The target is the putative septation protein SpoVG.

Target sequence: MEVTDVRLRRVNTEGRMRAIASITLDGEFVVHDIRVIDGNNGLFVAMPSKRTPDGEFRDIAHPINSNHRGKIQDAVLAEYHRLGEVEVEFEEAGAS

Starting binder: QNPSFDREYRRRLRRYARRVRRASRRGDAGRVQNIRYDFFAWLINAALEDGVSEAEIDAYMDEAEALFDALQ

All structures and outcomes here are computed, so every verdict on binding is a prediction, not a measurement.

The binder change F40D is predicted to be damaging. In the starting design, which is the first baseline, this phenylalanine of helix 2 rests against target F44. The mutant cannot be placed reliably on the target, plausibly because a small, charged aspartate makes a poor partner for an aromatic ring.

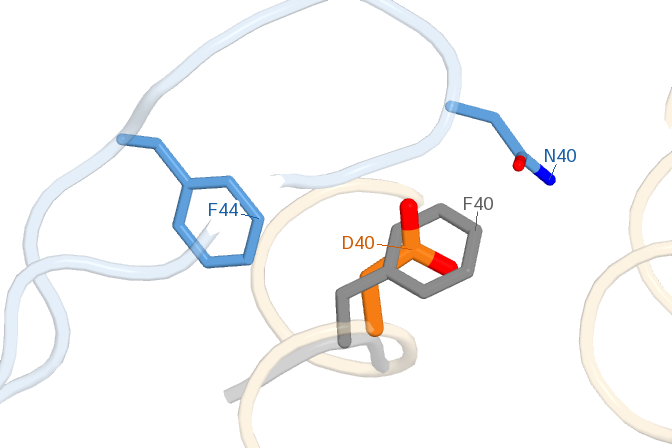
F40D beside target N40 and F44, with the old side chain gray, the new one orange and target residues blue. Only one of the repeated predictions is pictured each time, with dashes for its possible hydrogen bonds; only those that persist from model to model count as bonds in the text.

With A41F and L48F together, the modelled interface deteriorates sharply. On binder helix 2, A41 lies against target A46, and L48 against target M17 and R35. No trustworthy pose emerges. The rings may be too bulky, though neither can be blamed individually.

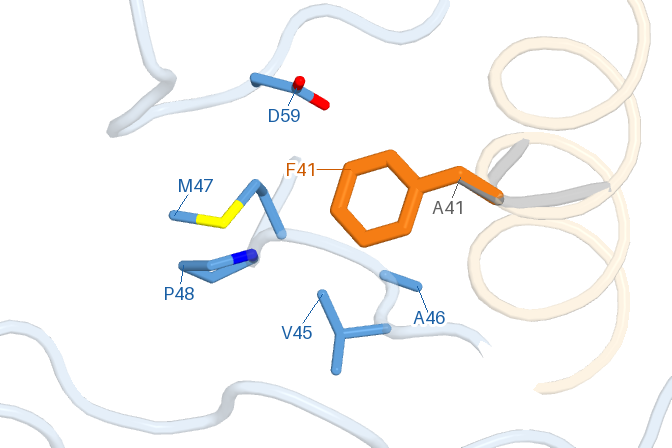
A41F laid onto the earlier design's pose, with target V45, A46, M47, P48 and D59.

A46V, also in helix 2, is predicted to be tolerated, with no real gain. Valine touches target F57 just as alanine does. Binder R11 and R12 lose their salt bridges to target E56 while helix 3 gains contacts, perhaps an even trade. The baseline keeps alanine.

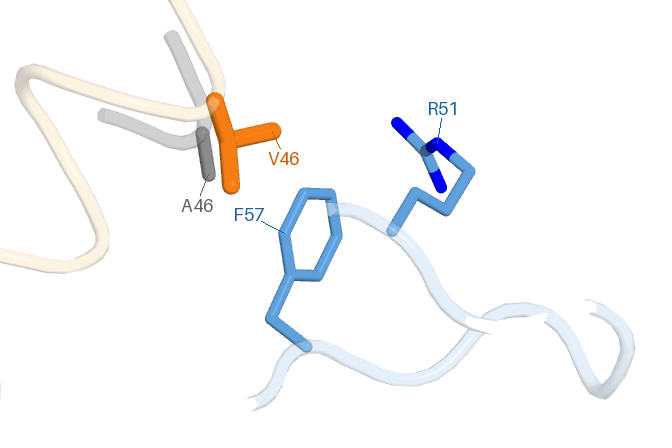
A46V with target R51 and F57.

The mutant carrying A41K and E65Q is a poorer predicted binder. It puts a long, charged side chain where alanine meets target A46, and neutralizes a helix 3 glutamate lying against target N40. Crowding by lysine is a possible cause, but the pose is uncertain and the changes are not separated.

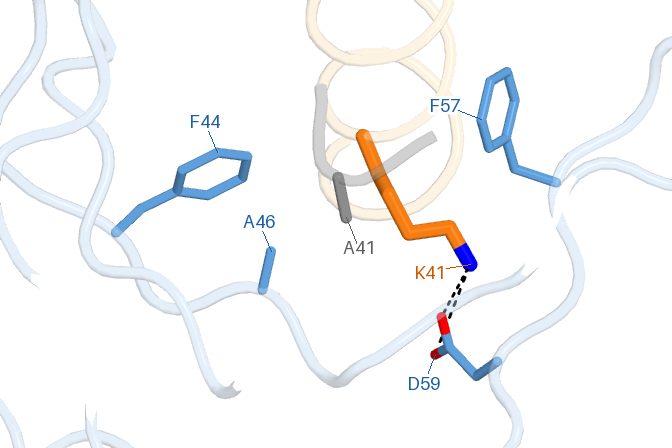
A41K with target F44, A46, F57 and D59.

Combining N34D with L48E is predicted to weaken binding. Binder N34, in helix 2, only grazes target S66 and R69, whereas L48 covers target M17 and R35. No dependable pose is found. Replacing that nonpolar cover with a charge may be the costlier change.

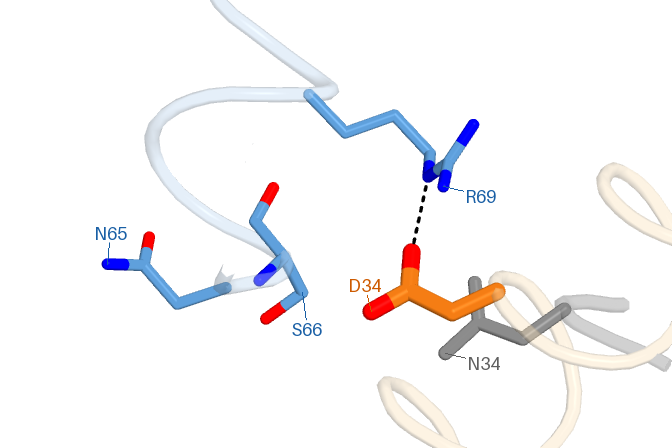
N34D with target N65, S66 and R69.

The modelled interface deteriorates with R11D and I44L. The first reverses the charge of a helix 1 residue paired with target E56, and the second reshapes the helix 2 side chain touching target I37. Repulsion or a poorer fit could explain the result, and the unresolved pose does not say which.

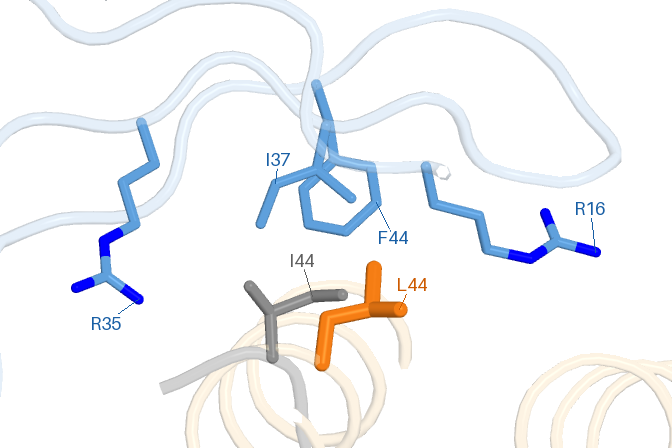
I44L with target R16, R35, I37 and F44.

Y37H is predicted to be highly advantageous and becomes the baseline. The helix 2 tyrosine touches target F44 and R69, while histidine keeps only F44. Binder N45 trades its hydrogen bond to target R35 for one to the backbone of target S49, and binder D58 trades its salt bridge with target R16 for a bond to that residue's backbone. The smaller ring may let the binder settle better, but these shifts do not fully explain so large a gain.

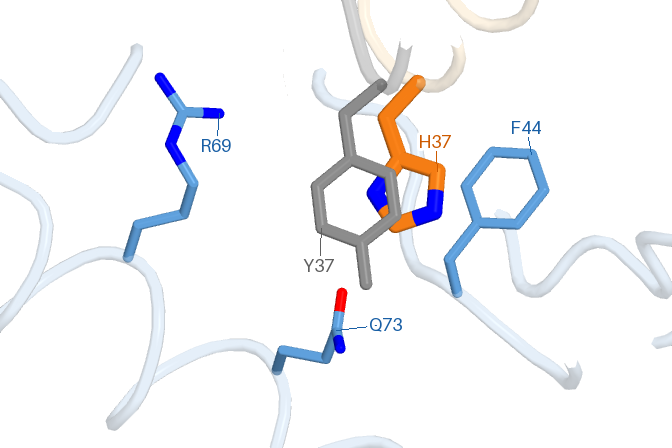
Y37H with target F44, R69 and Q73.

L48Q makes a poorer predicted binder. Glutamine still touches target M17 and hydrogen-bonds to target R35, against which leucine simply rests, while binder E54 loses contact with M17. The new polar bond apparently does not make up for leucine's nonpolar fit.

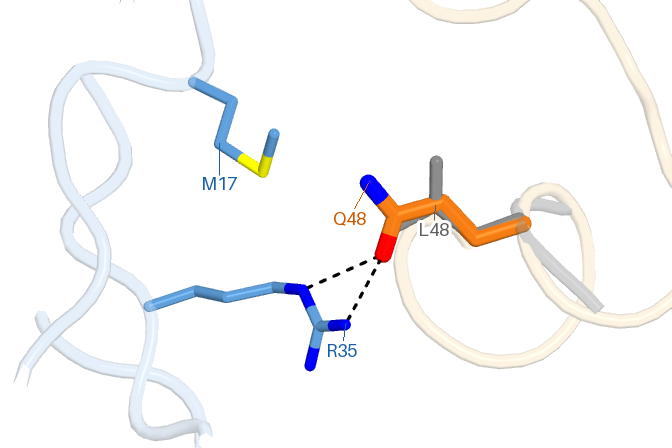
L48Q with target M17 and R35.

Together, R36Y and M61Q are predicted to be severely damaging. Binder R36, in helix 2, only brushes target N40 and N41, but M61, in helix 3, lies across target R16 and I37. Making that side chain polar may be the larger loss, although there is no reliable pose or single change to confirm it.

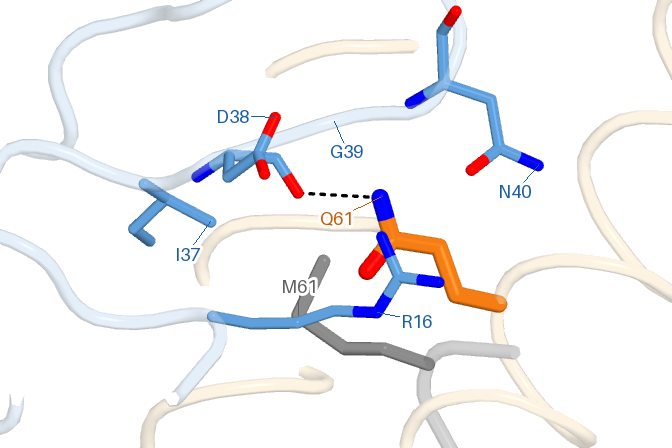
M61Q with target R16, I37, D38, G39 and N40.

H37Y with I44Y leaves predicted binding about the same, and neither is carried forward. The pose shifts, and binder Y37 touches target F44 and Q73. Where isoleucine meets only target I37, Y44 also reaches target R16 and M17 and hydrogen-bonds to their backbone. Since histidine earlier did much better at 37, a gain at 44 may be offsetting its loss.

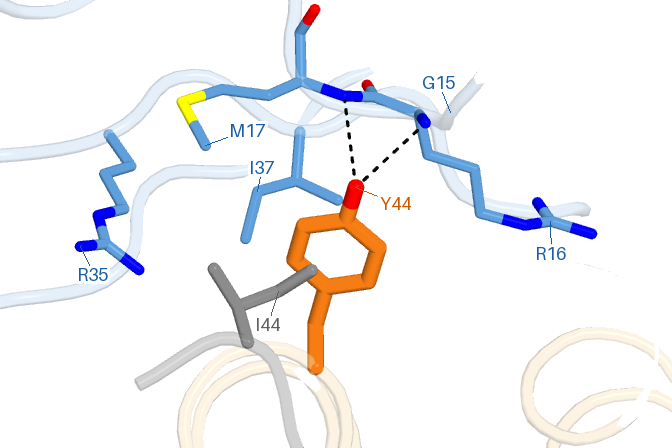
I44Y with target G15, R16, M17, R35 and I37.

A41M alone is predicted to weaken binding greatly, and leaves no credible pose. Methionine is nonpolar and flexible, so the likely trouble is size. As the phenylalanine and lysine mutants also hint, there seems to be little room against target A46.

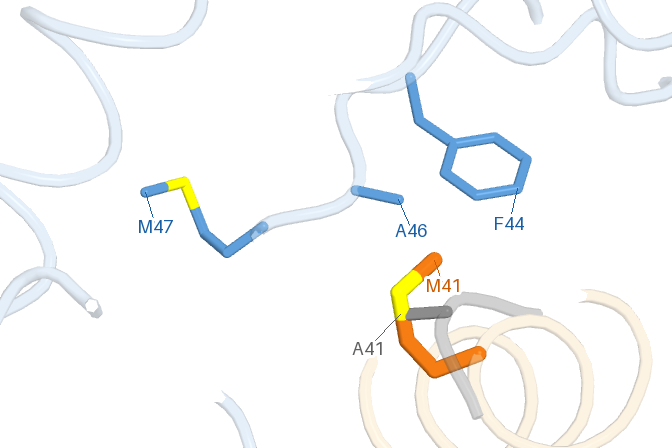
A41M with target F44, A46 and M47.

With I44Y and M61F, the modelled interface improves, and both enter the baseline. In a shifted pose, binder Y44 spans target R16, M17 and I37 and hydrogen-bonds to the M17 backbone. Binder F61 keeps methionine's contact with target R16 but exchanges target I37 for F44. Binder H37 gains hydrogen bonds to target R69 and the V45 backbone. The two new rings appear to fill this surface well, though their shares of the gain are unknown.

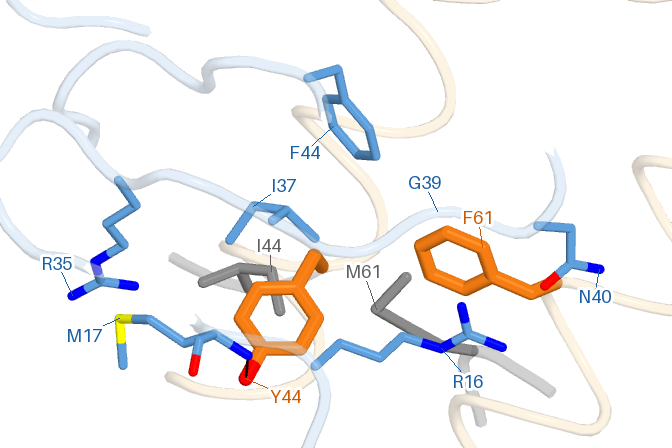
I44Y and M61F with target R16, M17, R35, I37, G39, N40 and F44.

E54L gives a much poorer predicted binder. The helix 3 glutamate sits against target G15, whereas leucine merely skims target M17. Farther away, binder H37 and D38 lose their hold on target R69. Glutamate may suit this exposed loop and help seat the whole binder.

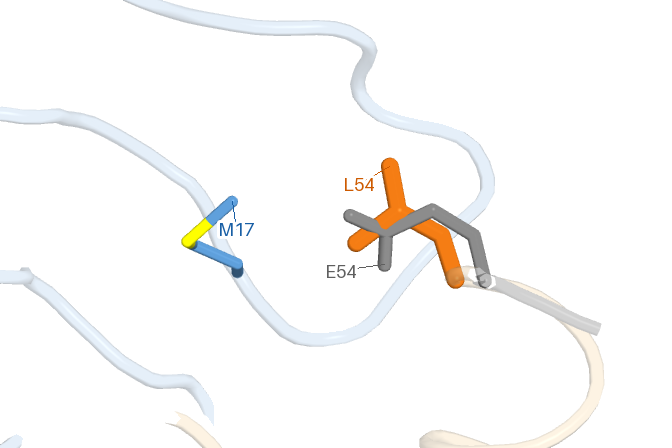
E54L with target M17, the old binder laid onto the new pose.

On its own, N34D is predicted to be neutral and is not kept. In this baseline, binder N34 hydrogen-bonds to target R69, and aspartate substitutes a salt bridge, apparently of similar worth. This points to L48E as the earlier pair's problem, although the baseline has since changed.

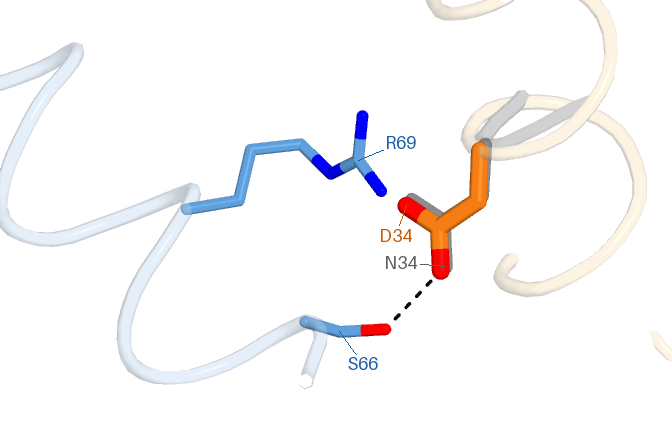
N34D with target S66 and R69.

The pair G30R and E65T is predicted to strengthen binding and is carried forward. In helix 2, arginine just reaches target S66, where glycine has no steady contact. Binder T65 stays against target N40 and hydrogen-bonds to it, replacing glutamate's bond to target N41. Binder R11 regains target E56, while H37 loses its bonds to target V45 and R69. A short polar side chain may fit the loop better, or arginine may steady the helix.

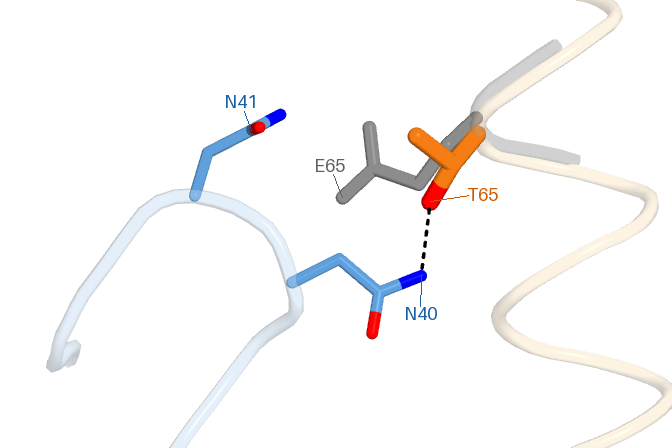
E65T with target N40 and N41.

N34L with D62E is predicted to be damaging. Leucine gives up the hydrogen bonds from binder N34 to target R69, and the salt bridge from binder D38 to R69 also disappears. In helix 3, E62 keeps aspartate's bond to target N40. Lost polarity at 34 is the likelier cause, consistent with aspartate being tolerated there.

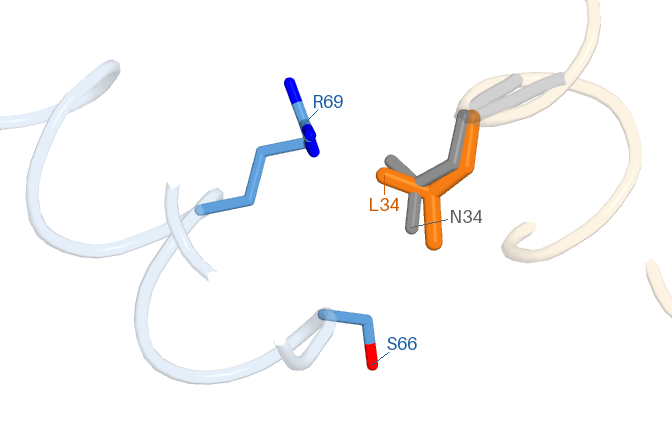
N34L with target S66 and R69.

The modelled interface deteriorates markedly with Y44W. Tryptophan still covers target R16, M17 and I37 but loses tyrosine's hydrogen bond to the M17 backbone. Binder E54 also leaves target G15, and binder F61 loses its backbone bond to target N40. The larger ring, lacking the hydroxyl, probably unsettles helix 3.

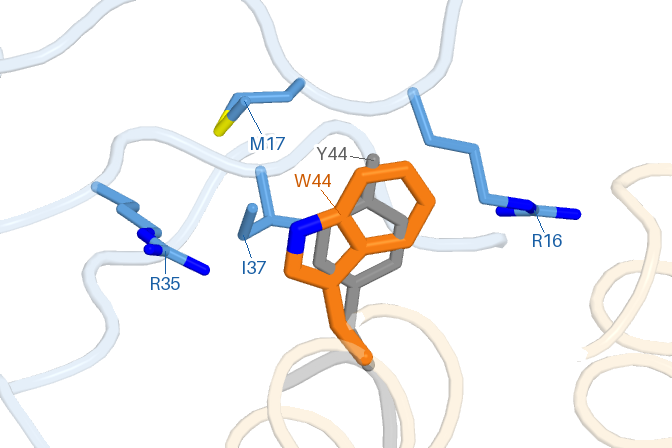
Y44W with target R16, M17, R35 and I37.

The best design carries G30R, Y37H, I44Y, M61F and E65T. It is a far better predicted binder than the starting design, and its interface is modelled with confidence.

Final binder: QNPSFDREYRRRLRRYARRVRRASRRGDARRVQNIRHDFFAWLYNAALEDGVSEAEIDAYFDEATALFDALQ

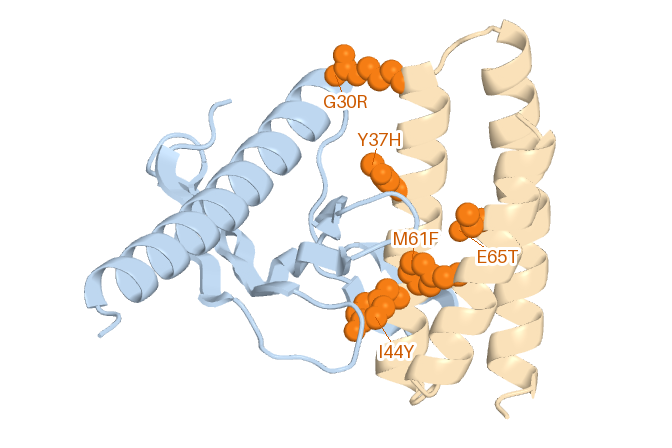
The final complex, with the target pale blue, the binder pale orange and side chains that differ from the start as orange spheres.

The predictions favor a binder whose helix 2 lays rings of well-matched size across the target's strands. Binder H37 and F40 meet target F44, joined by F61 from helix 3, while binder Y44 covers target I37 and bonds to the M17 backbone. Alanine at binder 41 fits against target F44 and A46. Binder W42, A46 and E49 surround target F57, and binder N45 hydrogen-bonds to target R35, M47 and S49, although of these only 46 was varied.

At the edges, the predictions favor polar side chains: asparagine or aspartate at binder 34 alongside D38 for target R69, glutamate at binder 54 by target G15, and binder D62 and T65 by target N40. Salt bridges join binder R11 and R12 to target E56, binder E8 and D50 to target R51, and binder D58 to target R16. Leucine is the best residue tried at binder 48, though it makes no steady contact in the final model. The changes to avoid are bulk at 41, aspartate at 40, tryptophan at 44, glutamine at 48 and leucine at 54. Leucine at 34 and glutamine at 61 are also suspect, but each was tested only with another change.